A nanobody against the PNT domain-containing protein of Panagrolaimus

A helical methionine marks this site on the PNT domain-containing protein of Panagrolaimus, lying among leucines, a valine, a histidine and several acidic side chains. All structures and binding effects described here are predicted by computation, not measured.

Target: MNSTQLKPIPNNEKVDLARFRVKEPQEWVMDDVLAWMLDVARRNQVPVENINMHKFATCNGPRLLLMNEQAFLERDPVYGTMLFTEFRKLVGGE

Starting nanobody: EVQLVESGGGVVQPGGSLRLSCVASRITLGNNFMAWYRQTPGNQRDWLATIFSASIIAYADSVKGRFTVSRDNAKNTVYLQMNSLRPEDTALYYCRDMHNDYWGQGTLVTVSS

Structure prediction before any mutation:
């Protein structure tokens, strides 16, 4: 039972709505960051309306790469650590 | 004063469709994240959908596939297209500007025979 979904993503979800997955984080524009945050929310069963996504609206990939955990927590005190941990896993697992 | 005004509510039979509009005045919505909520008597407001950009829209499971959000920045307006309406969709519908935390006063949708 999912509480939040992106627009329909086809079985080849690496296409339009999931383009961030085929891009390196340093190439991410703001829509890629937002799509990634929605994916993190879905995978962690977090209601998207509870994440302060608007506080990340000015962050692109290069900005996220420079941010430490405190910068994530300042934007979202409840989910900042989750978002940071997920981002660092993605970057570190390249 | 800044206002968000919803319209397009009304009475419709099950299976029908309605298109709600949310028009902003005295503020330019621009790329602000805009959301739709609904409320039934005695309950909290339920989140339905948020439009983050033209390409990035999130929906609650209860409405996915039936409701579609869009925006027209030239008209400073956000829309909620509601299809395949069911009696449980009967509610007061609100739009919200997530950046500024403005709410409209709501538009009533009644789905009944």
């Amino acid at each position: 039972m999912n509480s939040t979904q992106l627009k329909p993503i086809p079985n080849n979800e690496k296409v339009d709505l999931a383009r961030f997955r085929v891009k390196e984080p340093q190439e991410w524009v703001m829509d890629d960051v937002l799509a990634w945050m929605l994916d993190v929310a879905r995978r962690n069963q977090v209601p998207v309306e509870n994440i302060n996504m608007h506080k990340f609206a000015t962050c692109n990939g290069p900005r996220l790469l420079l941010m430490n955990e405190q910068a994530f927590l300042e934007r979202d005190p409840v989910y900042g650590t989750m978002l940071f941990t997920e981002f660092r896993k993605l970057v570190g697992g390249e | 004063e800044v206002q968000l005004v919803e319209s397009g509510g009304g009475v419709v039979q099950p299976g029908g469709s309605l298109r709600l509009s949310c028009v902003a005045s005295r503020i330019t919505l621009g790329n602000n994240f805009m959301a739709w909520y609904r409320q039934t008597p005695g309950n909290q407001r339920d989140w339905l959908a948020t439009i983050f950009s033209a390409s990035i829209i999130a929906y609650a499971d209860s409405v996915k596939g039936r409701f579609t959000v869009s925006r027209d920045n030239a008209k400073n307006t956000v829309y909620l297209q509601m299809n395949s309406l069911r009696p449980e969709d009967t509610a007061l519908y609100y739009c919200r500007d997530m950046h500024n935390d403005y709410w409209g006063q709501g538009t009533l949708v009644t789905v009944s025979s």

Residues are numbered sequentially along each chain, without antibody conventions. The binder's Phe33, in CDR1, rests against target Leu34, Met53, His54 and Ala57, and framework Trp47 covers target Val48 and Glu49. In CDR2, Phe52 meets target Leu38 and Met53, Ser53 hydrogen-bonds to target Asp31, and Ile56 lies along target Asp31, Leu34, Ala35 and Leu38. Each mutant is compared with the parent, the best design so far. Changes are always in the binder.

Ser55 to Leu, in CDR2, scores below the parent. Serine grazes target Leu17 and Asp31, whereas the mutant has no reliable binding pose. Such light contacts do not explain the loss.

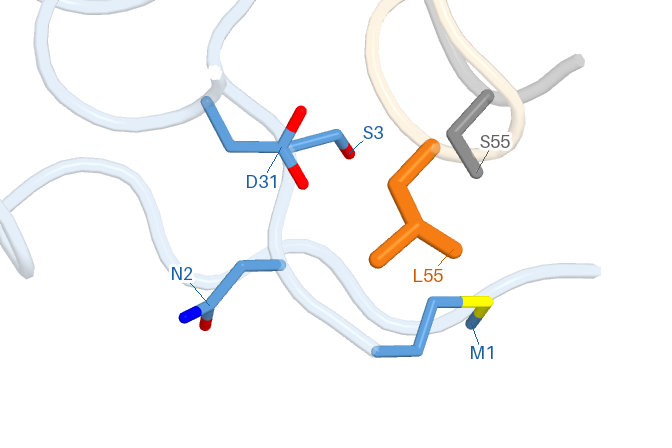
Ser55 to Leu near target Met1, Asn2, Ser3 and Asp31, with the old side chain gray, the new one orange and target residues blue. In every panel, a dashed line is a polar contact in that particular model; the description keeps to bonds found in a majority of the models.

Ser55 to Gly is also computed to be unfavorable. The same faint contacts give way to an uncertain pose, perhaps because glycine loosens the loop.

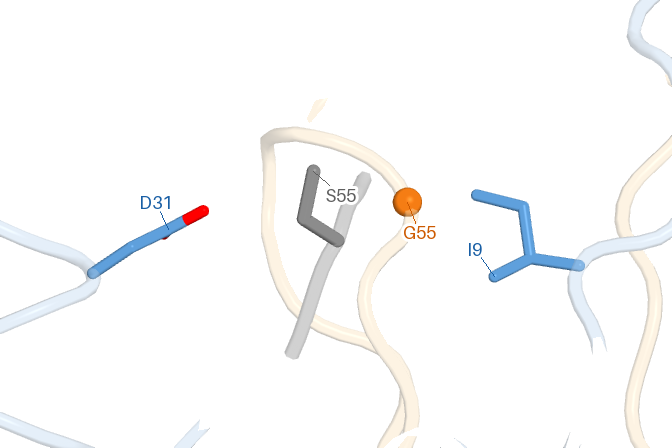
Ser55 to Gly, with target Ile9 and Asp31.

Phe52 to Tyr, Ile56 to Val and Ala58 to Pro, all in CDR2, together score about level with the parent. The pose shifts. Tyrosine keeps target Met53 but loses Leu38, and the shorter valine retains only Asp31, while proline settles against Leu38, which alanine only brushed. Gains and losses may cancel.

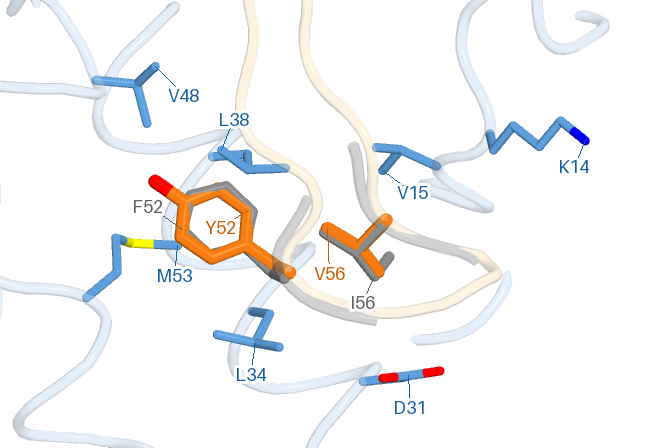
Ile56 to Val and Phe52 to Tyr, with target Asp31, Leu34, Leu38 and Met53.

Phe33 to Asp with Ile57 to Lys scores far below the parent, and the mutant cannot be placed reliably. Ile57, in CDR2, has no steady contact to lose, so the likelier cause is a charge replacing the ring against target Leu34 and Met53.

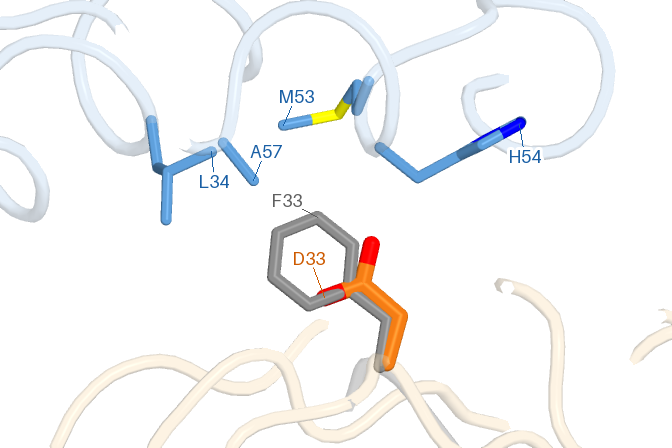
Phe33 to Asp laid onto the parent's pose, with target Leu34, Met53, His54 and Ala57.

Tyr59 to Asn, in CDR2, is computed to be roughly neutral. Tyrosine has no steady partner, and asparagine just reaches target Glu13. As the pose shifts, Phe33 loses target Ala57 and Ile56 loses target Ala35.

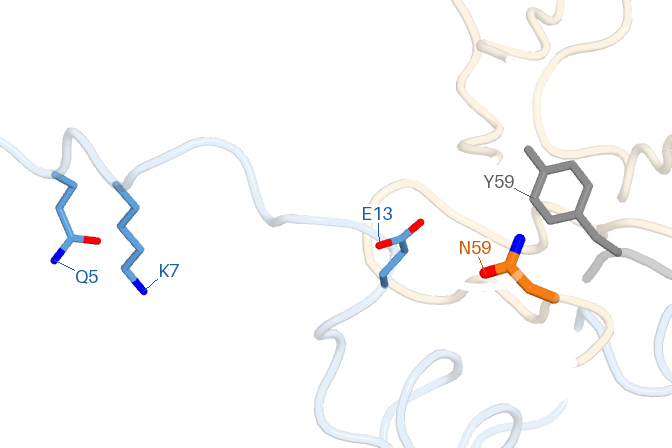
Tyr59 to Asn, with target Gln5, Lys7 and Glu13.

Combining Phe33 to Leu and Phe52 to Thr is computed to be strongly unfavorable. Both rings that meet target Met53 are gone, and no dependable pose remains. The smaller side chains probably cover too little of the hydrophobic surface.

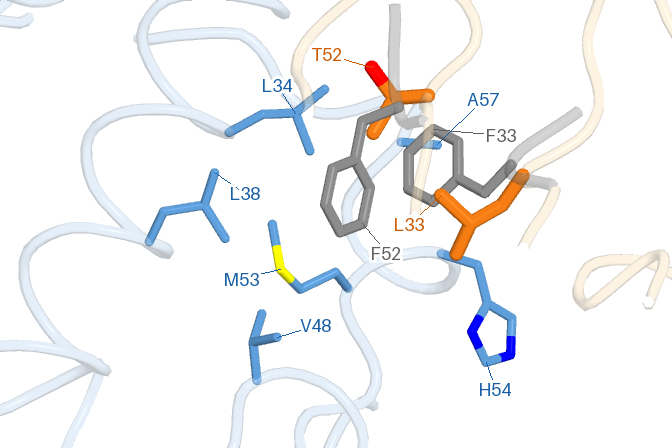
Phe33 to Leu and Phe52 to Thr laid onto the parent's pose, with target Leu34, Leu38, Met53 and His54.

The mutant with Phe33 to Gly, Phe52 to Leu and Ile57 to Phe scores far below the parent. Its placement is uncertain, and a ring at 57, where isoleucine makes no lasting contact, apparently cannot replace the two lost from target Met53.

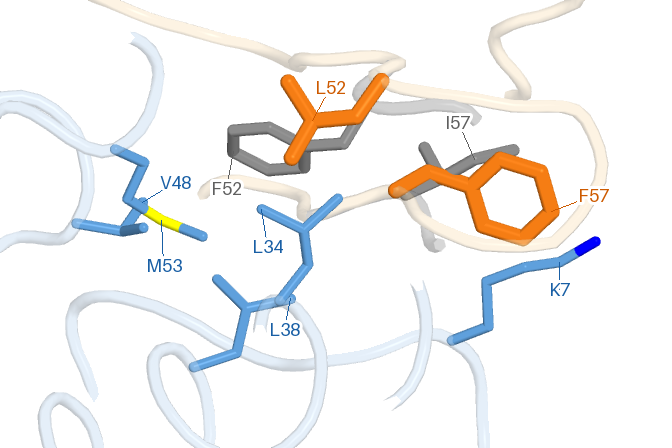
Phe52 to Leu and Ile57 to Phe laid onto the parent's pose, with target Leu34, Leu38 and Met53.

Ile57 to Met with Met98 to Ser is computed to be favorable, and this mutant becomes the parent. In a shifted pose, Met57 gains a light touch on target Leu38, while residue 98, in CDR3, skims target His54 as before. These slight contacts single out neither change.

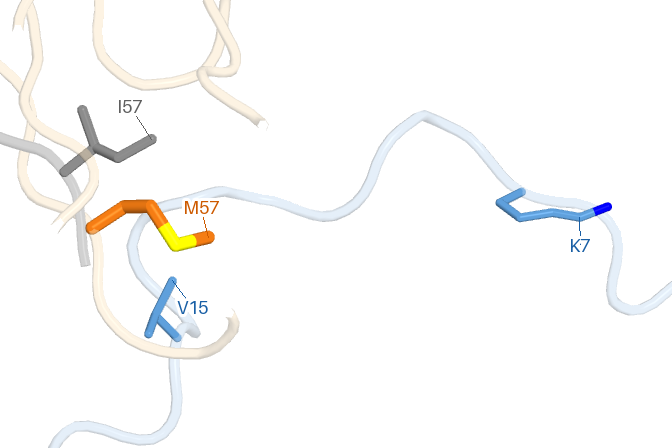
Ile57 to Met, with target Lys7 and Val15.

Phe33 to Met, Tyr59 to Arg and His99 to Arg together score far below the new parent. There, Tyr59 leans on target Asn12 and His99, in CDR3, on target His54. The mutant has no trustworthy pose. Flexible methionine may be a poor substitute for the flat ring at 33, though either arginine could contribute.

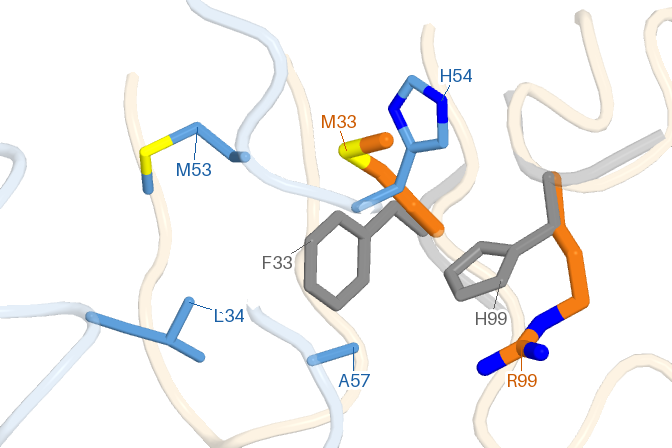
Phe33 to Met and His99 to Arg laid onto the parent's pose, with target Leu34, Met53, His54 and Ala57.

Phe52 to Tyr, on its own, scores above the parent and is carried forward. Both rings lie against target Leu38 and Met53. Tyrosine thus preserves the aromatic contact, but its hydroxyl gains no evident partner to account for the improvement.

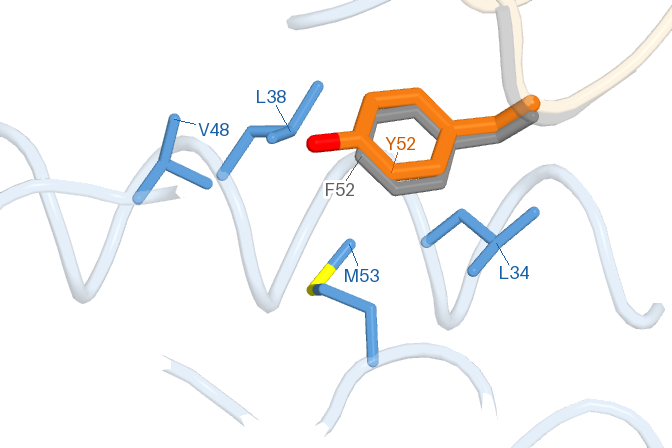
Phe52 to Tyr, with target Leu34, Leu38, Val48 and Met53.

Met57 to Arg makes little computed difference, and the parent stays. The pose shifts, yet arginine grazes target Leu38 as methionine does. A position this peripheral can presumably leave a charge in solvent.

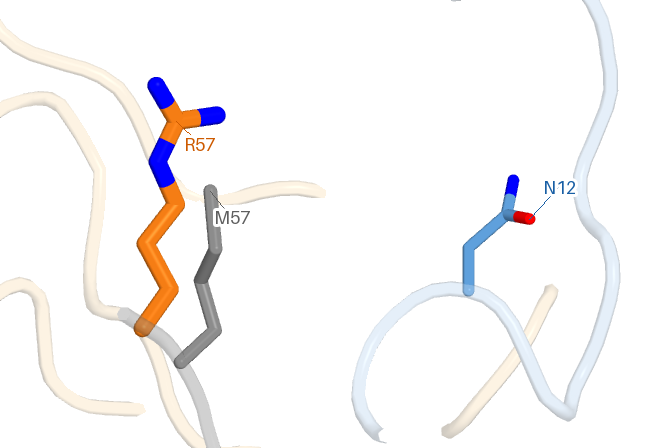
Met57 to Arg, with target Asn12.

Ser53 to Thr with Met57 to Arg likewise scores about even. Threonine keeps the hydrogen bond to target Asp31 and adds close contact with it, while Arg57 again brushes Leu38. Either small hydroxyl side chain seems to suit the carboxylate.

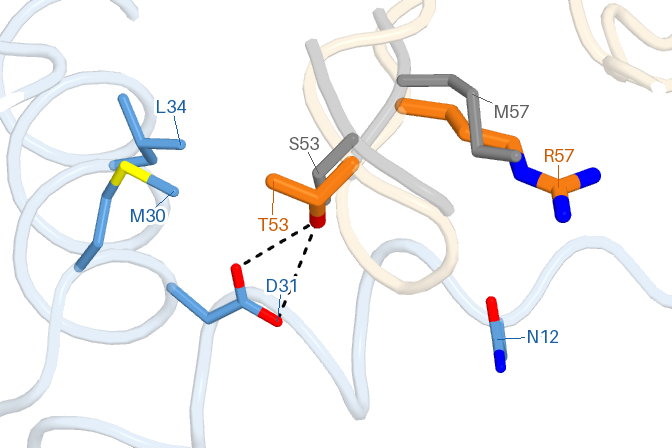
Ser53 to Thr and Met57 to Arg, with target Asn12, Met30, Asp31 and Leu34.

Pairing Tyr52 to Glu with Ser98 to Ala is computed to be strongly unfavorable, leaving the pose unresolved. Ser98 only skims target His54, so suspicion falls on the glutamate, which offers a charge to nonpolar target Leu38 and Met53 in place of a ring.

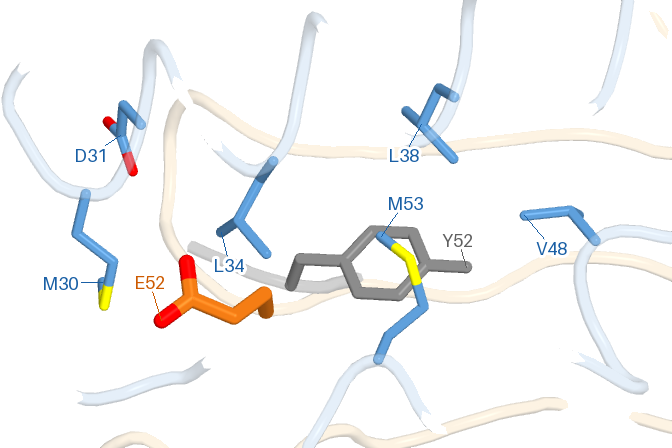
Tyr52 to Glu laid onto the parent's pose, with target Asp31, Leu34, Leu38 and Met53.

Ser55 to Leu, Met57 to Arg and Ser98 to Met together score above the parent and replace it. Leucine lightly touches target Asp16 as well as Arg19 and Asp31, which serine already reaches. Residues 57 and 98 keep their faint contacts with target Leu38 and His54. No one change can be credited, but Leu55, unfavorable in the starting design, is accommodated here, which suggests that its effect depends on its surroundings.

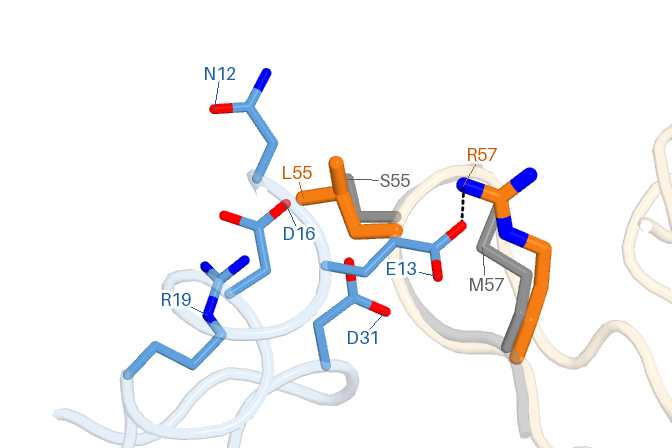
Ser55 to Leu and Met57 to Arg, with target Asn12, Glu13, Asp16, Arg19 and Asp31.

Phe33 to Tyr, Leu55 to Met and Tyr59 to Ser score far below this parent, and the mutant has no settled pose. Leu55 and Tyr59 only graze the target, the latter at Glu13. The closely surrounded position 33 may have no room for even a hydroxyl, although the changes are not separated.

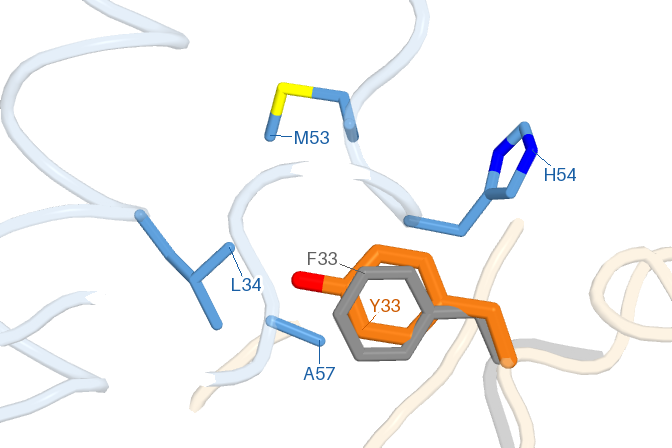
Phe33 to Tyr laid onto the parent's pose, with target Leu34, Met53, His54 and Ala57.

His99 to Gln scores on a par with the parent, which is retained. Both polar side chains rest against target His54, so this contact does not appear to need a ring.

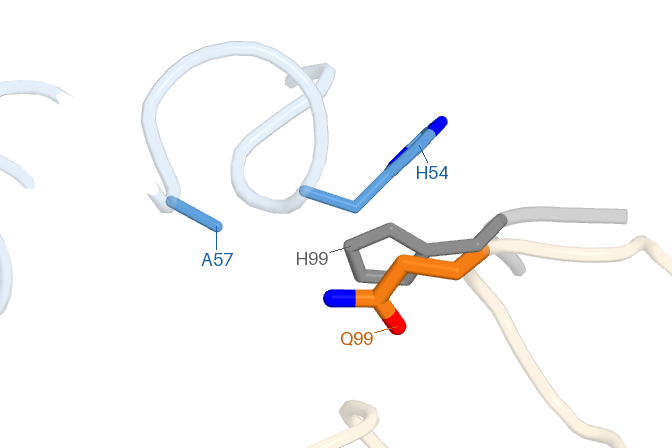
His99 to Gln, with target His54 and Ala57.

The best design overall carries Phe52 to Tyr, Ser55 to Leu and Ile57 to Arg, with Met98 restored. It scores far above the start, and its predicted interface is moderately confident.

Final nanobody: EVQLVESGGGVVQPGGSLRLSCVASRITLGNNFMAWYRQTPGNQRDWLATIYSALIRAYADSVKGRFTVSRDNAKNTVYLQMNSLRPEDTALYYCRDMHNDYWGQGTLVTVSS

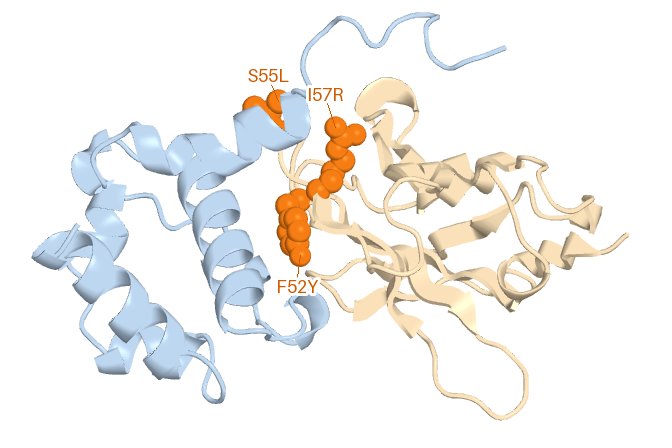
The whole final complex, with the target pale blue, the binder pale orange and side chains that differ from the start as orange spheres.

The predictions favor two aromatic rings against target Met53 and its neighboring leucines: phenylalanine at binder position 33 and, preferably, tyrosine at 52. Every mutant lacking Phe33 or a ring at 52 scores far below its parent, though each carries other changes too. Small, aliphatic or acidic replacements there are best avoided, and even tyrosine is suspect at 33.

Around this core, the models favor serine or threonine at binder position 53 to hydrogen-bond with target Asp31, and histidine or glutamine at 99 against target His54. Binder Ile56 and Ala58 supply nonpolar contact with target Leu34 and Leu38, respectively, and Trp47, never varied, covers target Val48 and Glu49. At the rim, position 57 accepts methionine or arginine, while 55 disfavors glycine in the starting design and takes leucine only in combination with other changes.